# Fitting a minibinder to a NUDIX protein

How can one small protein suit a surface that mixes oily side chains with acids and bases? The target, a NUDIX domain-containing protein from Lactobacillaceae, poses this problem to an 88-residue minibinder: nonpolar groups favor burial, while charged ones give up water reluctantly unless offered a partner. All structures and outcomes here are computed, not measured.

Target sequence: MKIFGSKNKGVNYHVRMGAYAVIFKNQYRNEIGLIRAQGQQYFLPGGGIEQGETAEATLIREMLEETGYSIKNYYPLCHAQRYFISTLPVKRPMLSDGYFFTSQLDQKIQKPTEKDNYFEWVNIKDCEKLLFHIHQYYAVQQALKETTTTHELK

Starting binder: SFNLADLTPDQLKAFEGFFEFFFAIADKDPALYETLFSSDPRFAEARDEAFSKIFKKFLEEEGSKYPVDPKELFKIAKKALRISIKKR

Computed backbone of the complex, before any changes:
């Protein structure tokens, strides 16, 4: 498990568990699916694990909400964390606890139901500078170390 | 788009006061916290109801301290919470 950021002694961090997917557009992996949130910040598709959900169930649910697509070939990739100070709505010490998967879009099932978040294909070269969370970029790096045949077969 | 720099000094003070009050309540109640920060559309009504209850309580207990339009503060605070959910 990889941990980013510094845990300050004596500080109580609020833990937020989430499930996220690295999704490439095709076998060349030159484009990656990101969510553009309000304020032009980018995240991997996914979101917070609700009470009683598995990480896999969270990912499936969040993909439908954010993109309207089902997913296929979703495999555990890594577990990574980041200590940071959330600035909105006010400054708060946070631990983002991420369960990361590789996956592929499958079929359009519905219109996205989550407002103000937009799925976009982004050039992989821009991914590091666009992603808000460094541990999400770490997950992208882990996915790029896997063979191209893992998720997309010709 | 949302930017705190667009708030007047009075609005910013009220915004900060509200969220101090909000977290004083939410941090003590894990089930309430989970509801308030849920991104699941199945729980959106419960989230909105919980947020509104806390905001109403804030106005009743501390609202006179802040010379701002309560309806505008509510919209600003609700939008800020929605944005913060995605960053987590």
């Amino acid at each position: 498990m990889k941990i980013f950021g510094s845990k300050n002694k004596g500080v109580n961090y609020h833990v937020r568990m989430g499930a996220y997917a690295v999704i490439f557009k095709n076998q060349y992996r030159n484009e990656i699916g990101l969510i553009r949130a309000q304020g032009q910040q980018y995240f991997l598709p996914g979101g917070g694990i609700e009470q009683g959900e598995t990480a896999e169930a969270t990912l499936i649910r969040e993909m439908l909400e954010e993109t309207g697509y089902s997913i296929k070939n979703y495999y555990p990739l890594c577990h990574a964390q980041r200590y940071f100070i959330s600035t909105l709505p006010v400054k708060r010490p946070m631990l983002s606890d991420g369960y990361f998967f590789t996956s592929q879009l499958d079929q359009k099932i519905q219109k996205p139901t989550e407002k103000d978040n937009y799925f976009e294909w982004v050039n992989i070269k821009d991914c590091e500078k666009l992603l808000f969370h460094i541990h999400q970029y770490y997950a992208v790096q882990q996915a790029l170390k896997e063979t191209t045949t893992t998720h997309e077969l010709k | 788009s949302f930017n705190l720099a667009d708030l007047t000094p009075d609005q910013l003070k009220a915004f900060e006061g509200f969220f101090e009050f909000f977290f004083a309540i939410a941090d003590k109640d894990p089930a309430l916290y989970e509801t308030l920060f849920s991104s699941d559309p199945r729980f959106a009504e419960a989230r909105d109801e919980a947020f509104s209850k806390i905001f109403k309580k804030f106005l009743e207990e501390e609202g006179s301290k802040y010379p701002v339009d309560p309806k505008e503060l509510f919209k600003i605070a609700k939008k800020a919470l929605r944005i913060s959910i995605k960053k987590r």

Each step makes substitutions in the incumbent, the best binder design so far.

## Step 1

Q: Binder Ile85 grazes target Arg16. Does changing isoleucine 85 to glutamate improve complementarity?

A: No, predicted binding is about the same, and the incumbent stays. Glu85 sits near the like charge of target Glu114. A new hydrogen bond from binder Ser39 to target Glu65 may offset that cost.

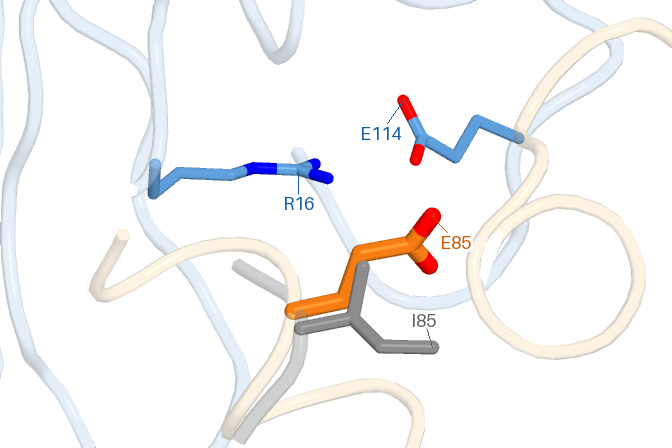
Isoleucine 85 to glutamate, with the old side chain gray, the new one orange, and target Arg16 and Glu114 blue. These views use one predicted model apiece and draw its polar contacts as dashes; the discussion ignores those that don't recur across predictions.

## Step 2

Q: Ser84, in the binder's fourth helix, lightly touches target Leu88 and Pro89. Would serine 84 to leucine be preferred over the incumbent?

A: No, the incumbent is predicted to bind better and stays. The variant cannot be placed reliably on the target; perhaps leucine is too bulky here.

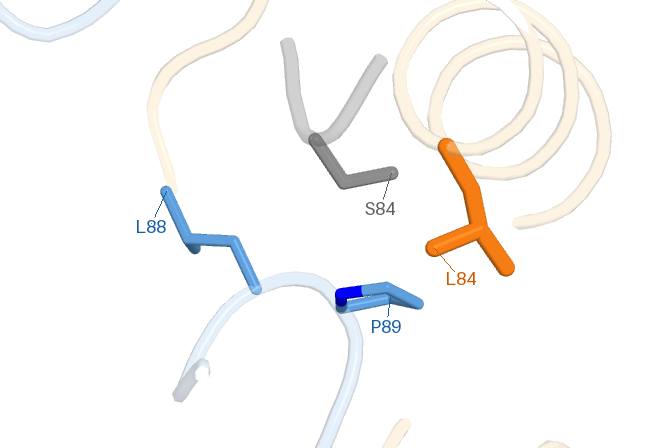
Serine 84 to leucine, beside target Leu88 and Pro89.

## Step 3

Q: Phe43, in the binder's third helix, makes no lasting target contact. Should we expect phenylalanine 43 to lysine to leave binding intact, or change it?

A: Change it, for the better, in the prediction. Lys43 forms a salt bridge with target Glu50, probably putting an idle position to use. This variant becomes the incumbent.

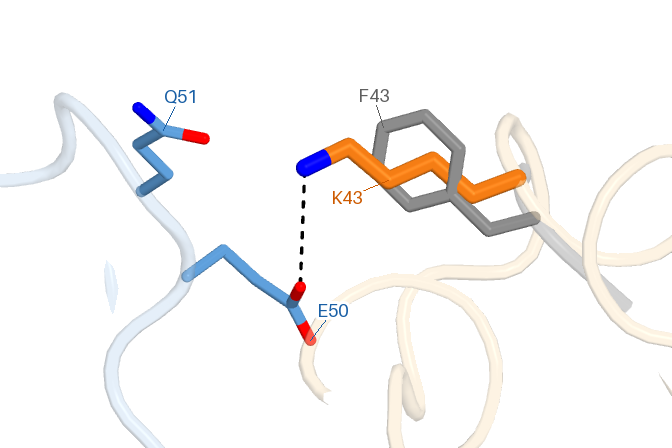
Phenylalanine 43 to lysine, beside target Glu50 and Gln51.

## Step 4

Q: Binder Glu16 grazes target Val90, while binder Asp40 rests against target Glu50, near Glu53 and Glu65. With glutamate 16 to methionine and aspartate 40 to arginine, does the variant bind more tightly?

A: No, about as tightly, as modelled, so neither is kept. Met16 packs against target Val90, and Arg40 forms salt bridges with target Glu50 and Glu65. Arg40 also approaches the positive target Arg61, which, along with contacts lost elsewhere, may cancel the gains.

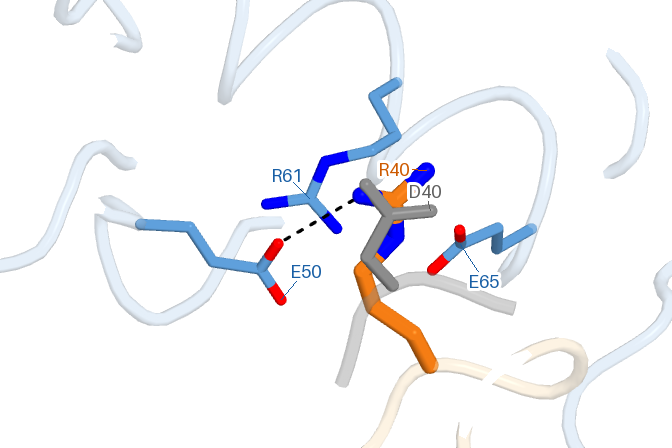
Aspartate 40 to arginine, among target Glu50, Arg61 and Glu65.

## Step 5

Q: Ser39, in a binder loop, hydrogen-bonds to target Glu62 and, through its backbone, to target Glu50. Does serine 39 to asparagine improve the fit?

A: No, computed binding is essentially unchanged, and serine stays. Asparagine makes the same bonds, so either small polar side chain seems to serve.

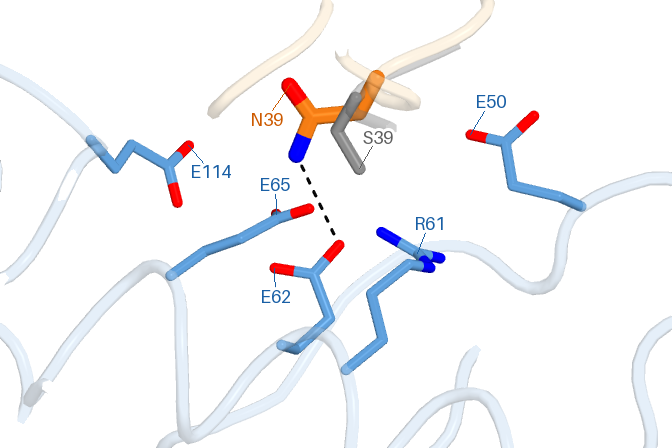
Serine 39 to asparagine, with target Glu50, Arg61, Glu62, Glu65 and Glu114.

## Step 6

Q: Phe19 and Phe23, in the binder's first helix, cover target Pro89 and Val90, and Phe23 also meets target Arg92. Would phenylalanine 19 to leucine with phenylalanine 23 to glutamate be preferred?

A: No, the incumbent is predicted to bind far better and stays. No dependable bound arrangement emerges. Removing both rings and putting a charge beside a nonpolar patch probably spoils the packing, though the two effects cannot be separated.

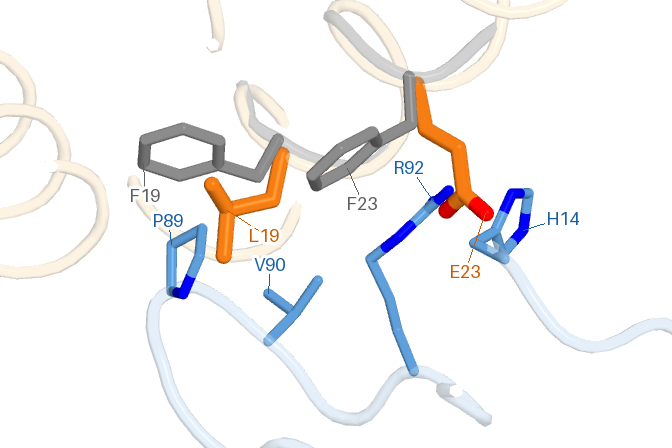
Phenylalanine 19 to leucine and phenylalanine 23 to glutamate, laid onto the earlier design's pose, with target His14, Pro89, Val90 and Arg92.

## Step 7

Q: Binder Ser84 now hydrogen-bonds to the backbone of target Leu88, and its own backbone bonds to target Arg16. Should serine 84 to alanine leave binding intact, or change it?

A: Leave it intact, by prediction, and the incumbent stands. Ala84 nestles against target Leu88. Given the result with leucine, small size seems to matter more than the hydroxyl.

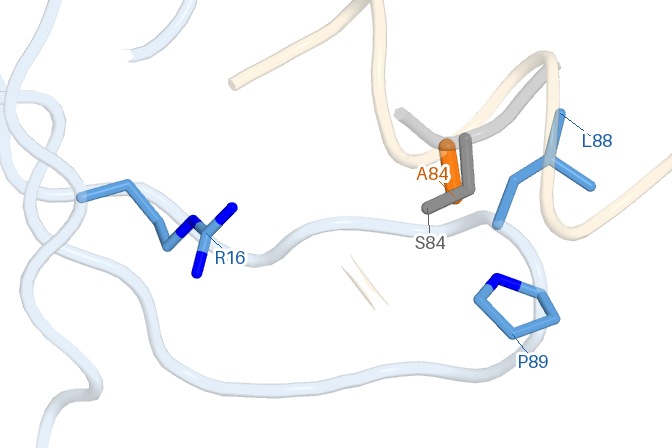
Serine 84 to alanine, beside target Arg16, Leu88 and Pro89.

## Step 8

Q: Binder Asp40 lies among target Glu50, Glu53 and Glu65, while binder Lys87 hydrogen-bonds to target Arg16 and Gln41 and leans on target Phe43. Does aspartate 40 to serine with lysine 87 to glutamine tighten binding?

A: Yes, predicted binding is far tighter, and both enter the incumbent. The binder shifts on the target. Ser40 hydrogen-bonds to target Glu65. Gln87 keeps the bond to target Gln41, packs against target Phe132 and bonds through its backbone to target His133.

Relief of charge repulsion may help, but step 4 also removes the aspartate without a net gain. Neither substitution can take the credit alone.

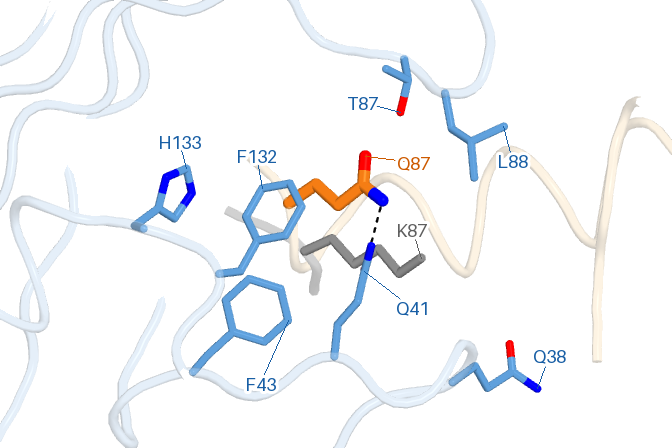
Lysine 87 to glutamine, with target Gln38, Gln41, Phe43, Thr87, Leu88, Phe132 and His133.

## Step 9

Q: Binder Phe19 lies against target Pro89 and Val90. Does phenylalanine 19 to methionine improve complementarity?

A: No, modelled binding worsens, so phenylalanine stays. Met19 touches the same residues, so the contacts alone do not explain the loss. A rigid ring may cover this patch better than a flexible chain.

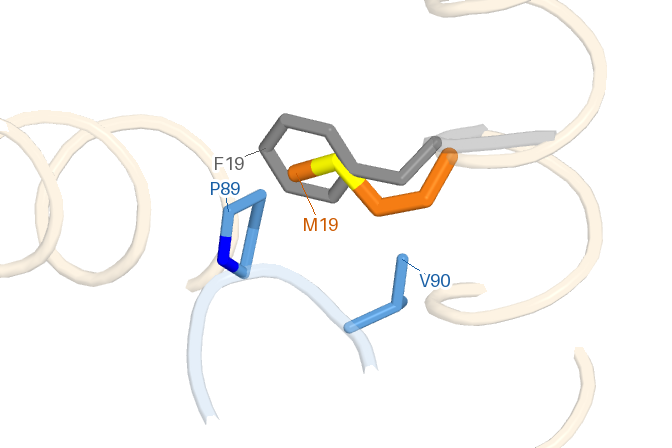
Phenylalanine 19 to methionine, beside target Pro89 and Val90.

## Step 10

Q: Binder Ser40 bonds to target Glu65, and binder Gln87 engages target Gln41, Phe132 and His133. Would serine 40 to alanine with glutamine 87 to histidine be preferred?

A: No, the incumbent has better predicted binding and remains. His87 preserves glutamine's contacts and adds target Phe43, whereas Ala40 only brushes the target. The lost serine hydrogen bond is a plausible cause, although histidine may contribute.

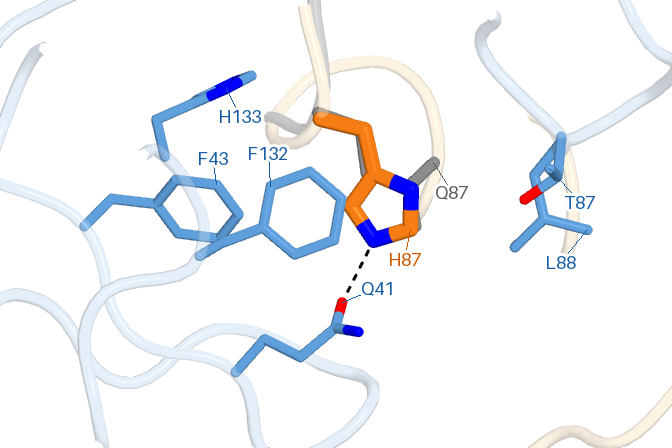
Glutamine 87 to histidine, with target Gln41, Phe43, Thr87, Leu88, Phe132 and His133.

## Step 11

Q: Binder Gln87 has those same partners. Its neighbor Arg88 rests on target Arg16 and Met94, bonds to the backbone of target Leu88 and lies near target Arg92. Should glutamine 87 to serine with arginine 88 to glutamate leave binding intact, or change it?

A: Leave it intact, as computed; neither is carried forward. Ser87 loses target Gln41, keeps Phe132 and His133, and gains Phe43. Glu88 still rests on target Arg16 and Met94. Less repulsion from target Arg92 may balance the lost hydrogen bonds.

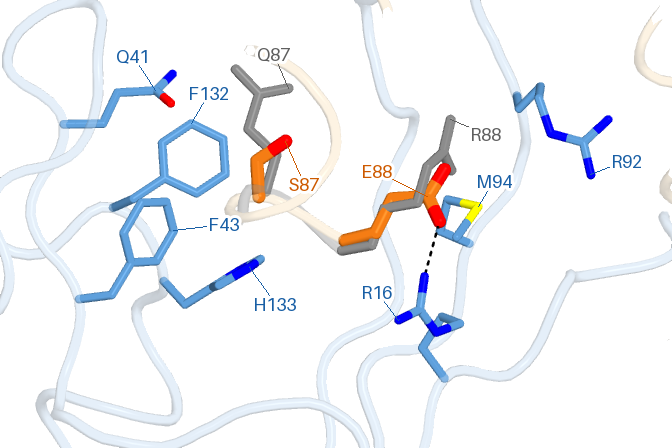
Glutamine 87 to serine and arginine 88 to glutamate, with target Arg16, Gln41, Phe43, Arg92, Met94, Phe132 and His133.

## Step 12

Q: Phe15, in the binder's first helix, sits against target Pro89. Does the phenylalanine 15 to tyrosine variant bind more tightly than the incumbent?

A: Yes, it is predicted to bind more tightly, and it takes over. Tyr15 keeps the packing and adds a hydrogen bond to the backbone of target Pro89. The hydroxyl likely helps by finding a polar partner without displacing the ring.

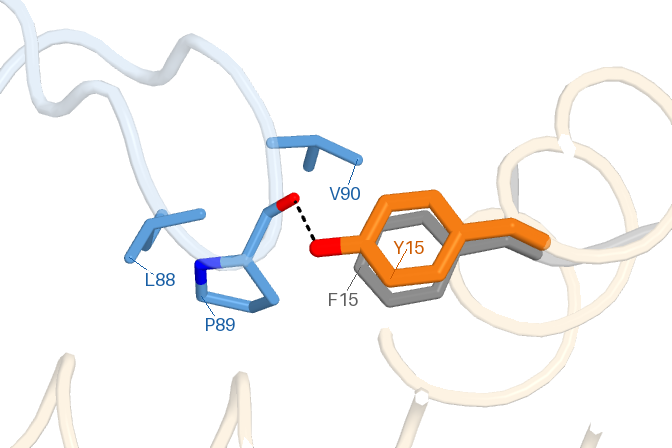
Phenylalanine 15 to tyrosine, beside target Leu88, Pro89 and Val90.

## Step 13

Q: Pro41, in the binder's third helix, touches target Glu65, Thr113 and Glu114. Does proline 41 to alanine improve the fit?

A: No, predicted binding is about the same, and proline stays. Ala41 still touches target Glu65 and Thr113, and its backbone, now with an amide hydrogen, bonds to Glu65. Nearby contacts are both gained and lost, apparently an even trade.

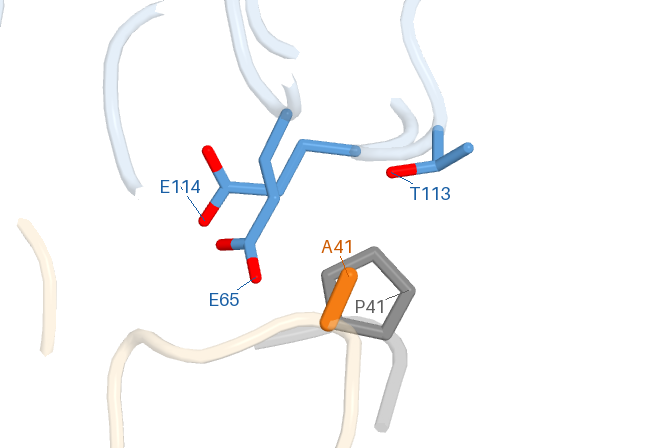
Proline 41 to alanine, beside target Glu65, Thr113 and Glu114.

## Step 14

Q: Binder Tyr15 packs against and bonds to target Pro89, while binder Arg42 forms salt bridges with target Glu50 and Glu65. Would tyrosine 15 to glutamine with arginine 42 to alanine be preferred?

A: No, the incumbent is expected to bind far better and is retained. Gln15 keeps the hydrogen bond but loses the packing, and Ala42 has no stable target partner. Either loss, or both, could account for the drop.

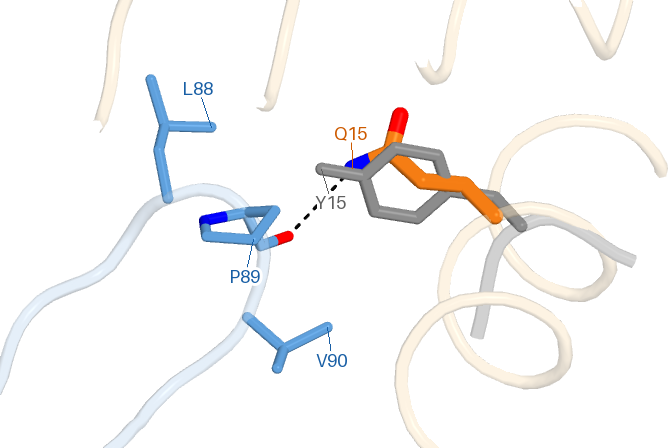
Tyrosine 15 to glutamine, beside target Leu88, Pro89 and Val90.

## Step 15

Q: Tyr33, in the binder's second helix, leans on target His14. Should we expect tyrosine 33 to arginine to leave binding intact, or change it?

A: Leave it intact, in the prediction, so tyrosine stays. Arg33 also lies against target His14, suggesting that this contact does not require an aromatic ring.

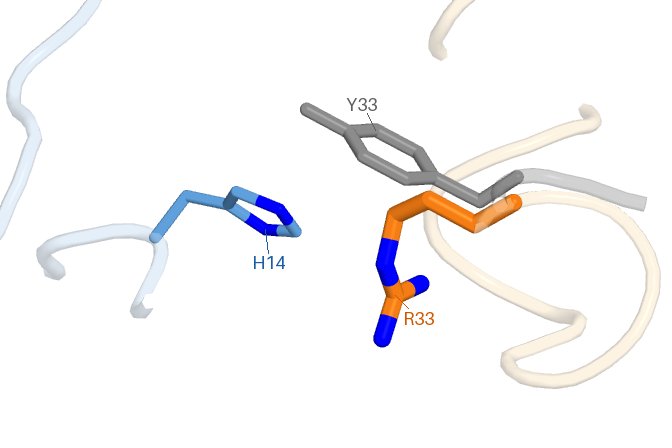
Tyrosine 33 to arginine, beside target His14.

## The final design

The best design is the variant from step 12, predicted to bind far better than the start, with a confidently modelled interface. It carries phenylalanine 15 to tyrosine, aspartate 40 to serine, phenylalanine 43 to lysine and lysine 87 to glutamine.

Final binder: SFNLADLTPDQLKAYEGFFEFFFAIADKDPALYETLFSSSPRKAEARDEAFSKIFKKFLEEEGSKYPVDPKELFKIAKKALRISIKQR

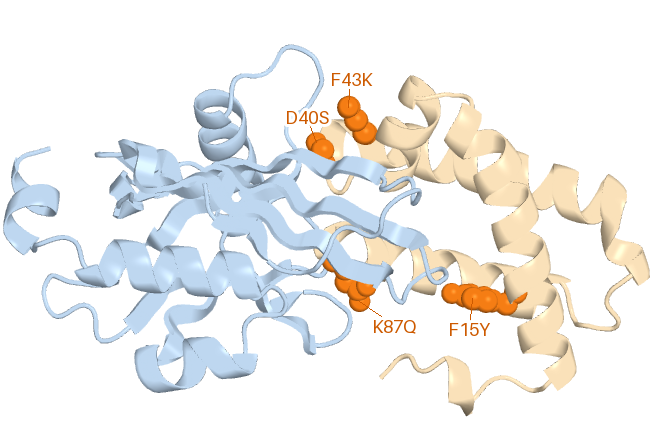
The whole final complex, with the target pale blue, the binder pale orange and the side chains that differ from the start as orange spheres.

## What this target wants

Over the target's Pro89 and Val90, the predictions favor aromatic rings at binder positions 15, 19 and 23. Tyrosine outdoes phenylalanine at 15, and phenylalanine outdoes methionine at 19; position 23 is tested only in a pair. Beside target Leu88, they favor a small residue at binder position 84, either serine or alanine.

Facing target Glu50 and Glu65, they favor positive charges and hydrogen-bond donors: binder Lys43 and, on the evidence of paired substitutions, Arg42 and Ser40. Binder Gln87 suits the surface around target Gln41 and Phe132, though it is not shown to be essential. Binder positions 33, 39, 41 and 85 tolerate the alternatives tried.

The predictions argue against bulk at binder position 84, against giving up the first helix's contacting rings, and against leaving the target's glutamates without partners.